Mutations in a nanobody directed at plastocyanin

The nanobody covered a surface of Paracoccaceae plastocyanin made mostly of loops, where a phenylalanine lay among polar, charged and other nonpolar side chains. All structures and binding effects described here were model predictions, and experiments might show otherwise.

Target sequence: MTTTRRTFLALFAAVPFGGLAGRARACAGVVHASATVHEVDIKTFQFQPSPLTIAPGDTVRWTNRDGIEHSATAVETGAGGQPLFDTGLFGKGESRAVTFTEKGSHDYFCTRHPSMKGRIVVAG

Starting nanobody: QVQLVESGGGLVQAGGSLRLSCAASGSIFSDSPVGWYRQAPGKQRELVAAIDGDDHADYADSVKGRFTLSRDNAKNTVYLQMNSLKPEDTAVYYCNVHPDGKYWGQGTQVTVSS

Structure prediction before any mutation:
């Protein structure tokens, strides 16, 4: 039962936006959502916005605006003890993306500055 | 835990300069930045600037180019040099661990007259 919902996939891929025309299943009781990329800035040792609420299948893209490297590293670990997601450290002007496929709440932090904390809420 | 005490505020004419000090009662932890914040009457406290233990600093857009942070580790002190002061810089200035410090000092008043 247990342990182990562990096989996280931090999908490091561009997720295509959109594409679904707005007419198809609108009235069938099933709503197709296009995968969305949500932007988070890292500036002045903070993640903005945080918390950030997204839908399953959406991607979060962090862009570092500070002159020092930062990471977005999950507090929770999965099987094997690895963080559920970890961008690693990246520098000014660089971006990293993670796609979230399962509902849940994900606290994360910067490994270089553990006081920098953020939260992704996958709902919907 | 480290206590941070603000000083160096005062009354200054527009265009003038002040240097604020944030003195720590113990060692400043290297893994938490120190931030300067300000609160004008009737407004929310806002971040002005922050500096980490390796002297990397960043600034709010409203003060960039005018304010400079530095650290003196021998004195356990963070300085905010404020140049080209404007009346809108008038506020009580606070320092704290950043971004999640929970305990605030009394601050130091900066008043910029036109």
């Amino acid at each position: 039962m247990t342990t182990t919902r562990r096989t996280f996939l931090a999908l490091f891929a561009a997720v295509p936006f959109g594409g679904l025309a707005g007419r198809a299943r609108a009235c069938a009781g099933v709503v197709h959502a296009s995968a969305t990329v949500h932007e988070v800035d890292i500036k002045t040792f903070q993640f903005q916005p945080s918390p950030l609420t997204i839908a399953p299948g959406d991607t979060v893209r962090w862009t570092n605006r500070d002159g020092i490297e930062h990471s977005a590293t999950a507090v929770e670990t999965g099987a094997g003890g690895q963080p559920l997601f970890d961008t690693g450290l990246f520098g000014k002007g660089e971006s990293r993306a993670v796609t979230f496929t399962e509902k849940g709440s994900h606290d994360y932090f910067c490994t270089r500055h553990p006081s920098m904390k953020g939260r992704i809420v996958v709902a919907g | 835990q480290v206590q941070l005490v603000e000083s160096g505020g005062g009354l200054v004419q527009a265009g003038g300069s002040l240097r604020l000090s944030c003195a720590a009662s113990g060692s400043i932890f290297s893994d938490s930045p120190v931030g300067w914040y300000r609160q004008a009457p009737g407004k929310q406290r806002e971040l002005v600037a922050a500096i980490d233990g390796d002297d990397h600093a960043d600034y709010a857009d409203s003060v960039k180019g005018r304010f400079t942070l530095s650290r003196d580790n021998a004195k356990n002190t963070v300085y905010l040099q404020m140049n080209s002061l404007k009346p809108e810089d008038t506020a009580v200035y606070y320092c704290n661990v950043h971004p999640d410090g929970k305990y605030w000092g009394q601050g130091t008043q900066v008043t910029v007259s036109s």

Residues were numbered sequentially along each chain, not by an antibody scheme. At the start, binder Pro33 in CDR1, Ala50 and Asp52 in CDR2, and His98 in CDR3 lay against target Phe45. Binder Asp54, Asp58 and Asp100 formed salt bridges with target Arg112, Lys43 and Lys117, respectively. Each mutant was made from the running best, initially this design, and compared with it.

The mutant His56→Tyr/Asp58→Glu/Pro99→Gly was expected to be a stronger binder and became the running best. In CDR2, His56 had touched only target Ile68, whereas the longer tyrosine also reached Phe45 and hydrogen-bonded to the Gly67 backbone. Glu58 bonded to that backbone too, giving up the aspartate's hydrogen bonds to target Thr44 and its salt bridge to Lys43, which binder Asp61 took over. In CDR3, Gly99 lost most of the proline's contact with target Gln46, Ser115 and Met116. The CDR2 gains may have outweighed this loss, but no mutation was tested alone.

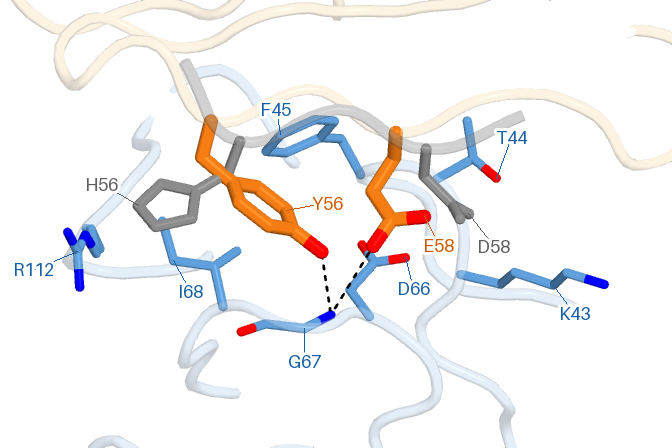
Asp58→Glu and His56→Tyr near target Lys43, Phe45, Gly67 and Ile68, with old side chains gray, new ones orange and target residues blue. These views use one predicted model apiece and draw its polar contacts as dashes; only those that persist from model to model count as bonds in the text.

Asp31→His/Pro33→Asn, both in CDR1, gave a much weaker predicted binder, which could not be placed reliably on the target. Asp31 had only grazed the surface, but Pro33 had rested on target Phe45 and His113. A polar amide may have been a poor partner for those rings.

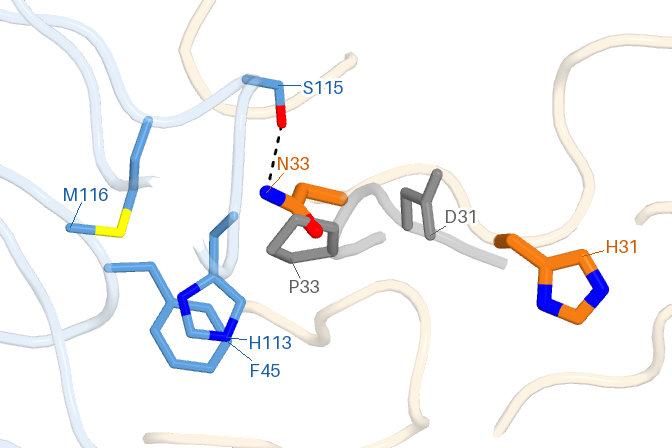
Pro33→Asn and Asp31→His beside target Phe45 and His113.

Ser32→His/Tyr56→Phe/Asp100→Gln was expected to bind far more weakly, and its position on the target was uncertain. Phenylalanine lacks the hydroxyl available to Tyr56 for bonding to target Gly67. Binder Ser32 and Asp100 had made little steady contact in the running best, although their replacements could also have contributed.

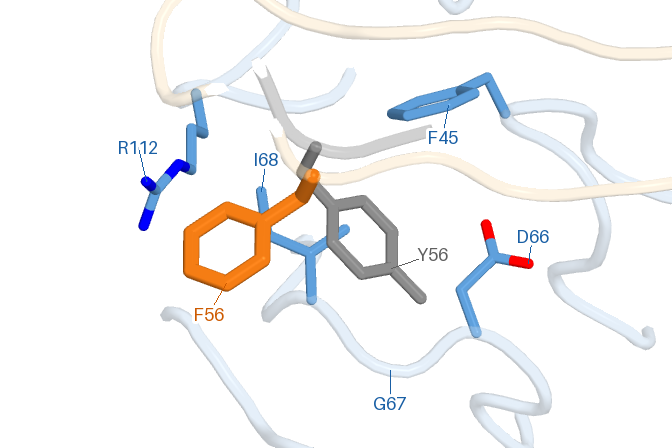
Tyr56→Phe with target Phe45, Gly67 and Ile68.

With Asp52→Val/Gly99→Ser, the prediction was for a much weaker binder. No dependable complex emerged. Asp52 had lain against target Phe45 and hydrogen-bonded to His113, a bond that valine's side chain cannot make. Serine added bulk where Gly99 had just brushed target Ser115.

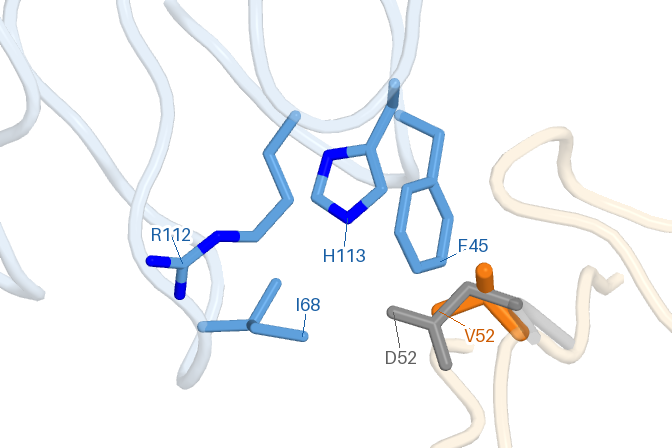
Asp52→Val near target Phe45 and His113.

Ser32→Arg/Tyr56→Asp/Glu58→Gln was also expected to be a far weaker binder, with no settled binding geometry. It removed the tyrosine ring from target Phe45, Gly67 and Ile68, a plausible cost. Glutamine would have eased the repulsion between binder Glu58 and target Asp66, but any such benefit was not enough.

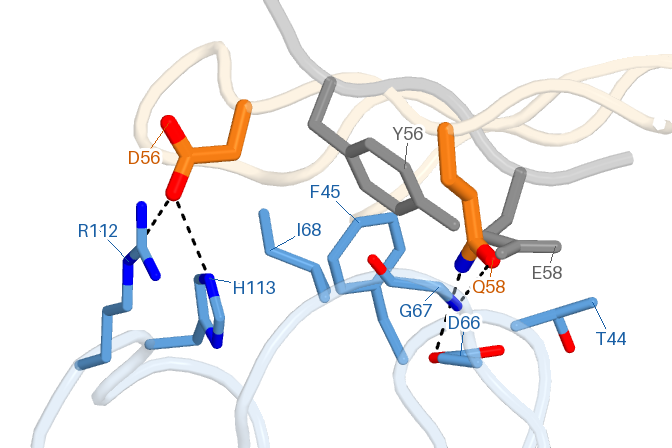
Glu58→Gln and Tyr56→Asp with target Phe45, Asp66, Gly67 and Ile68.

Weaker binding was predicted for Ser32→Arg/Tyr56→Thr. Arg32 found no lasting partner, and the short threonine kept only target Ile68, losing Phe45 and the bond to Gly67. The nanobody also shifted: its Pro33 and Asp52 no longer pressed against target His113, and its Asp54 lost the salt bridge to Arg112.

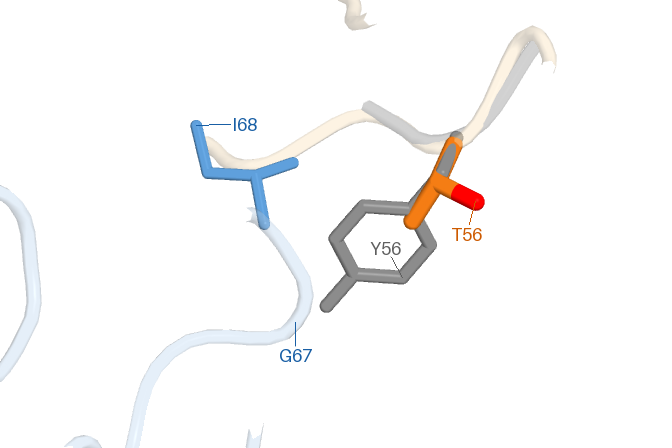
Tyr56→Thr beside target Gly67 and Ile68, with the old binder superimposed on the new pose.

The CDR2 pair Asp52→Ile/Tyr59→Leu was expected to make a much weaker binder, and its contacts could not be assigned. Like valine, isoleucine offered no hydrogen bond to target His113. Tyr59 had scarcely met target Thr44, though it might have supported the nanobody's own fold.

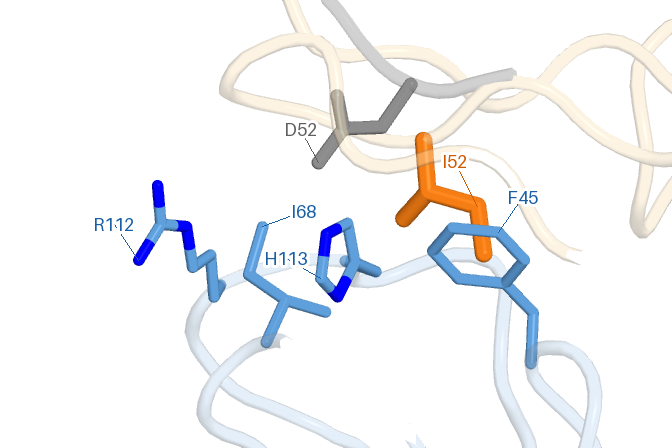
Asp52→Ile near target Phe45 and His113, with the mutant superimposed on the earlier pose.

Asp31→Gly/His98→Trp came out as a far weaker predicted binder without a reliable placement. His98 had lain against target Phe45 and Gln46 and hydrogen-bonded to the Phe45 backbone. The larger indole may have fitted poorly there, or glycine may have loosened CDR1.

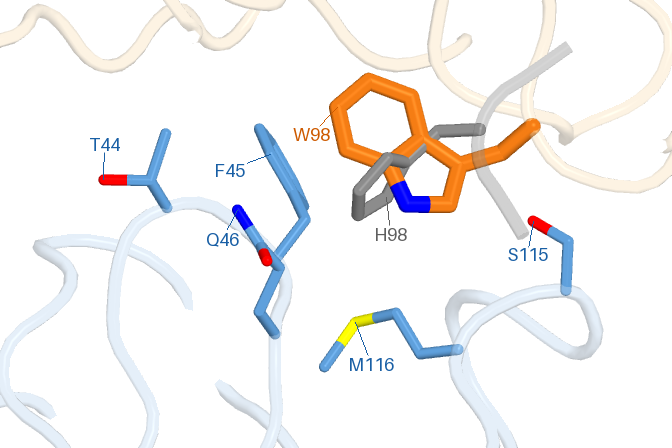
His98→Trp with target Phe45, Gln46 and Ser115.

Asp31→Leu/Pro33→Trp was expected to be a weaker binder. Tryptophan may have been too large for the space that proline occupied against target Phe45 and His113, but the complex was too uncertain to show this or any effect of the leucine.

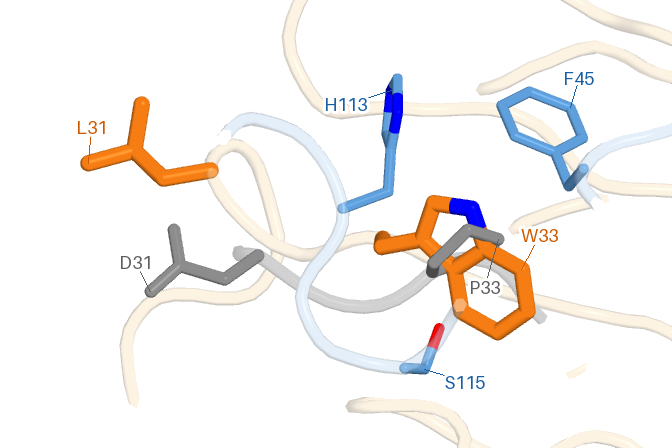
Pro33→Trp and Asp31→Leu near target Phe45, His113 and Ser115.

Pro33→Ile/His98→Phe was expected to be a much stronger binder, and both mutations were carried forward in the new running best. Ile33 kept the proline's contacts with target Phe45 and His113 and extended to Met116. Phe98 stayed against target Phe45 and Gln46, although the hydrogen bonds from position 98 to Phe45 and Ser115 disappeared. Together, the two side chains probably gave the target's phenylalanine a more hydrophobic enclosure, worth more than the lost bonds.

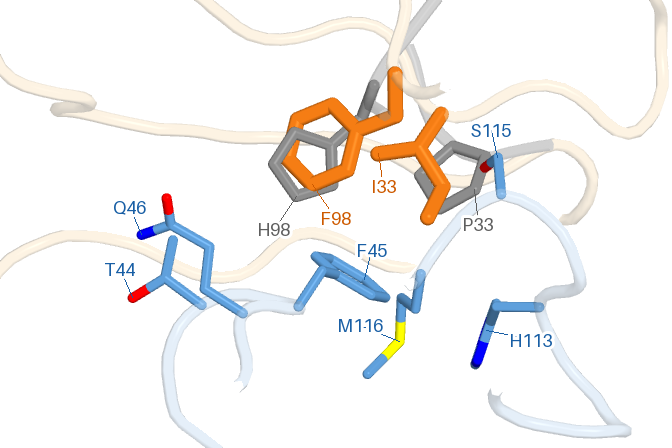
His98→Phe and Pro33→Ile with target Phe45, Gln46, His113 and Met116.

For Ile33→Asn/Ala50→Leu/Asp100→Trp, predicted binding was far weaker, and no clear arrangement was found. Each mutation carried a possible cost. Asparagine put a polar group in place of isoleucine's hydrocarbon, leucine could have crowded target Phe45 where alanine had fitted, and tryptophan removed the salt bridge that Asp100 made to target Lys117 in this running best.

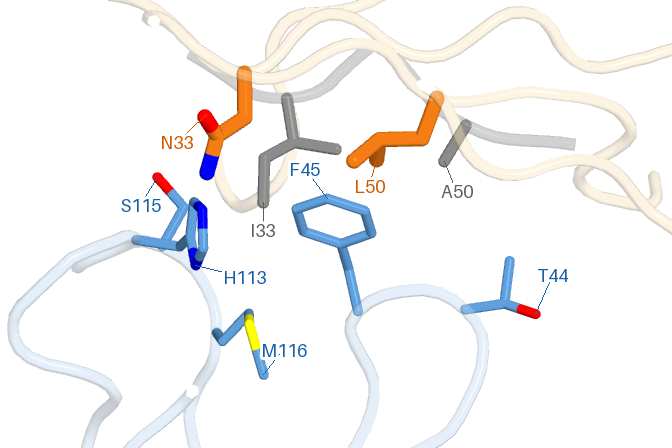
Ile33→Asn and Ala50→Leu beside target Phe45, His113 and Met116.

Tyr56→His/Phe98→Arg/Gly99→Ala was expected to be a much weaker binder. His56 retained only target Ile68 and Arg98 only target Gln46, while Ala99, like glycine, merely skimmed Ser115. Target Phe45 thus lost two aromatic neighbors, which, with the missing bond from position 56 to Gly67, probably explained the decline.

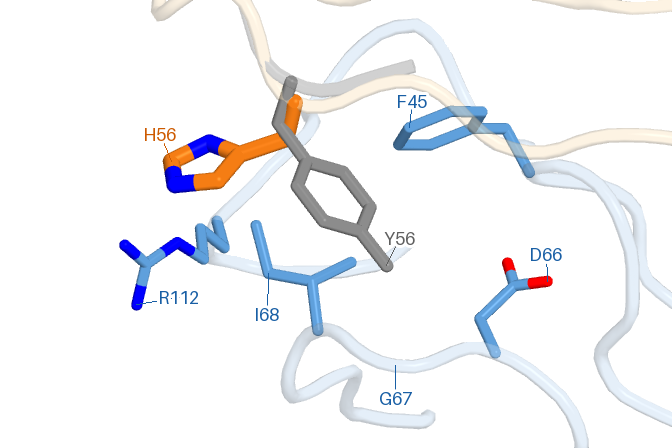
Tyr56→His near target Phe45, Gly67 and Ile68.

Asp52→Val/Glu58→Arg/Gly99→Thr yielded a far weaker predicted binder whose orientation was unresolved. Arginine might have complemented target Asp66, but it is bulkier than the glutamate that had fitted against target Thr44 and Phe45. The simultaneous loss of the bond from binder Asp52 to target His113 obscured its effect.

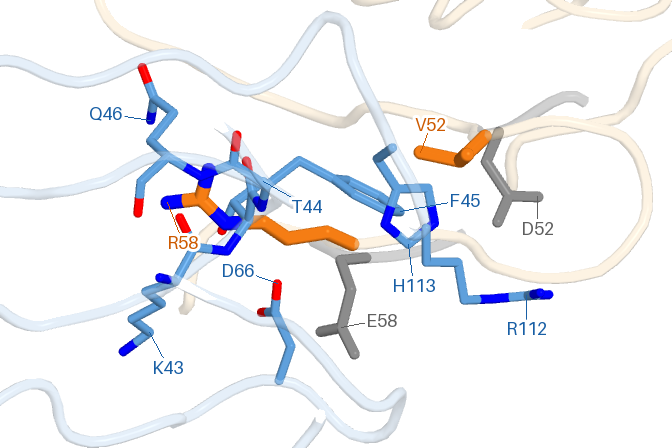
Glu58→Arg and Asp52→Val with target Phe45, Asp66 and His113, the mutant overlaid on the earlier pose.

Tyr59→Phe/Phe98→Val was expected to bind more weakly. Position 59 kept its marginal contact with target Thr44. Val98 made a hydrogen bond from its backbone to target Ser115 but no longer lay against Phe45 or Gln46, suggesting that hydrophobic character without the reach of a ring was insufficient.

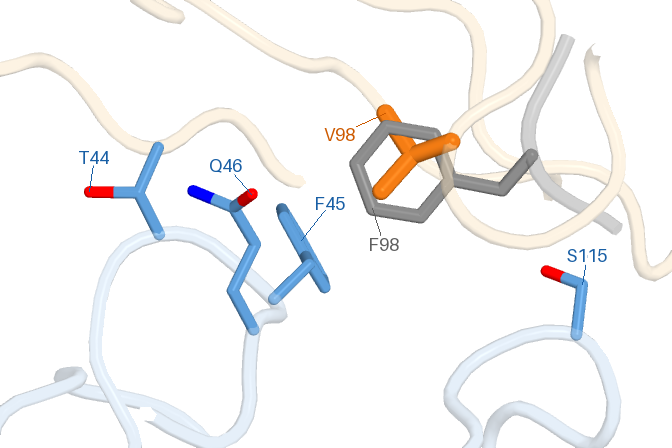
Phe98→Val beside target Phe45, Gln46 and Ser115.

The prediction for Tyr56→Leu/Phe98→Trp was a weaker binder. Tryptophan preserved the contacts with target Phe45 and Gln46, but Leu56 touched only Ile68. Binder Glu58 gained contact with target Ile68 and a hydrogen bond to its backbone, apparently too little to replace the tyrosine's hold on Phe45 and Gly67.

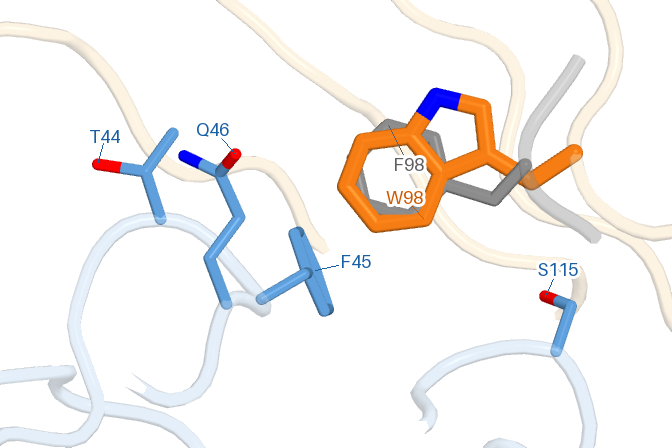
Phe98→Trp with target Phe45 and Gln46.

Asp52→Gly/Tyr56→Phe/Phe98→Tyr was expected to be a far weaker binder. Tyr98 kept the ring contacts and added a hydrogen bond to the backbone of target Thr44. However, Gly52 lost target His113 and hardly reached Phe45, Phe56 held only Ile68, and binder Ile33 also parted from His113. These losses seemed a likelier cause than the tyrosine at 98.

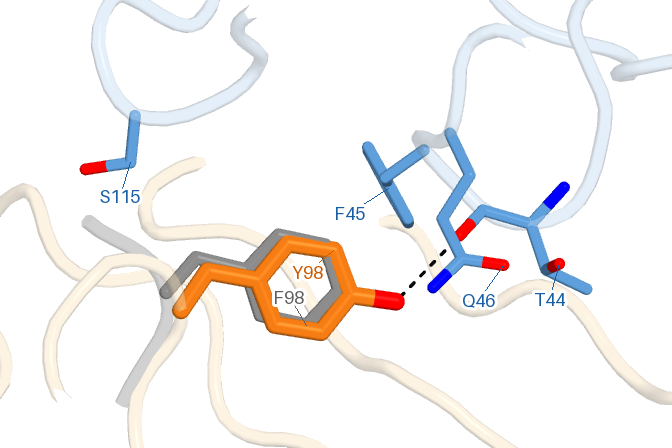
Phe98→Tyr near target Thr44, Phe45 and Gln46.

Much weaker binding was computed for Tyr56→Thr/Phe98→Thr. Thr56 reached only target Ile68, and Thr98 made just a glancing contact with target Ser115. Both side chains were probably too short to cover target Phe45 as the rings had.

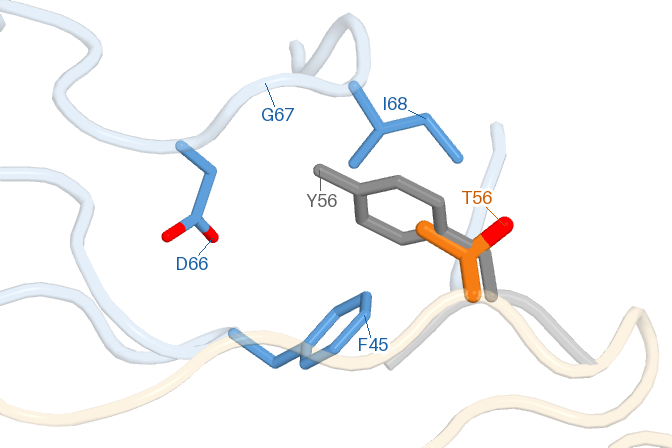
Tyr56→Thr with target Phe45, Gly67 and Ile68.

Ala50→Thr/Glu58→Lys was expected to be a much weaker binder and gave no trustworthy complex. Branched threonine may have crowded target Phe45, and lysine may have disrupted the bond that Glu58 had made to the backbone of target Gly67. A positive charge in place of the glutamate near target Asp66 again brought no evident benefit.

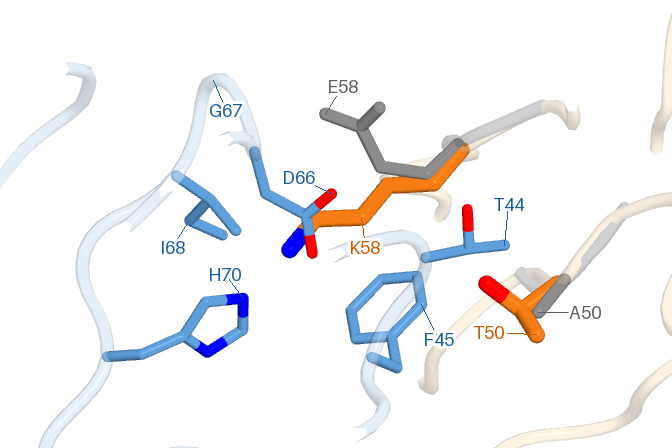
Glu58→Lys and Ala50→Thr near target Phe45, Asp66 and Gly67, the mutant overlaid on the earlier pose.

Tyr56→Glu/Phe98→His produced a far weaker predicted binder. His98 touched target Phe45 and Gln46 and recovered its earlier hydrogen bonds, while binder Glu58 gained contact and a hydrogen bond with target Ile68. Glu56, however, lost target Phe45 and Gly67. The added polar bonds apparently did not make up for poorer hydrophobic cover.

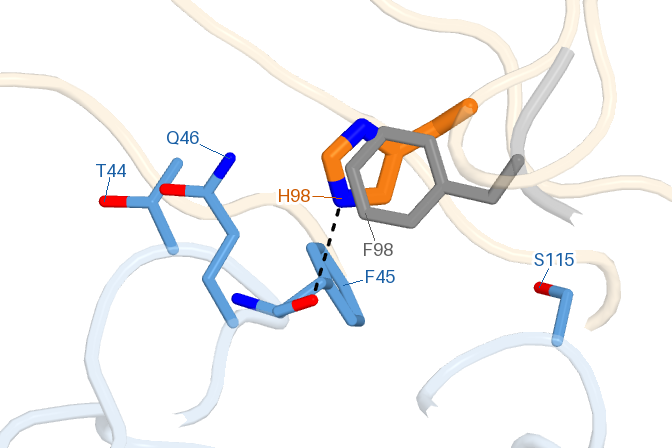
Phe98→His beside target Phe45, Gln46 and Ser115.

The best design overall carried Pro33→Ile/His56→Tyr/Asp58→Glu/His98→Phe/Pro99→Gly. It was expected to be a much stronger binder than the starting nanobody, and its interface was modelled with confidence.

Final nanobody: QVQLVESGGGLVQAGGSLRLSCAASGSIFSDSIVGWYRQAPGKQRELVAAIDGDDYAEYADSVKGRFTLSRDNAKNTVYLQMNSLKPEDTAVYYCNVFGDGKYWGQGTQVTVSS

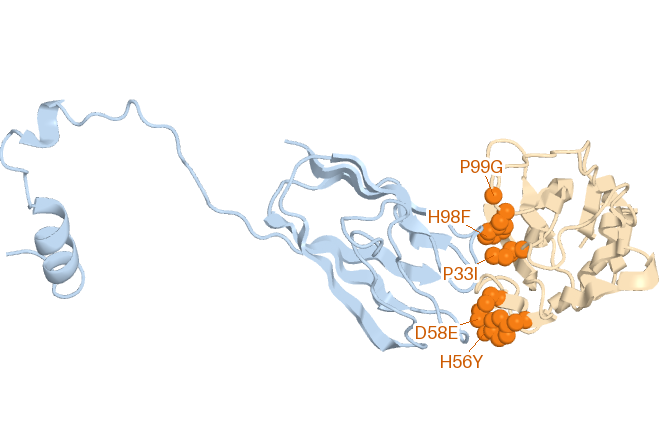
The whole final complex, with the target pale blue, the binder pale orange and the side chains that differ from the start as orange spheres.

The predictions favored a binder that enclosed target Phe45 with closely fitting side chains: a medium-sized aliphatic isoleucine at 33, a small alanine at 50, tyrosine at 56 and phenylalanine at 98. Of the residues tried at 56, only tyrosine was seen both to reach target Phe45 and to bond to the Gly67 backbone. Around this center, the favored design used acidic residues. Binder Asp52 and Glu58 hydrogen-bonded to target His113 and Gly67, and binder Asp54, Asp61 and Asp100 paired with target Arg112, Lys43 and Lys117, respectively.

The predictions disfavored mutants with asparagine or tryptophan at binder position 33, larger residues at 50, nonpolar residues or glycine at 52, any replacement of Tyr56, or a positive charge at 58. At 98, short or charged side chains lost contact with target Phe45, and no mutant with another ring improved on the phenylalanine design. Because every mutant combined several mutations, these preferences at single positions remained inferences.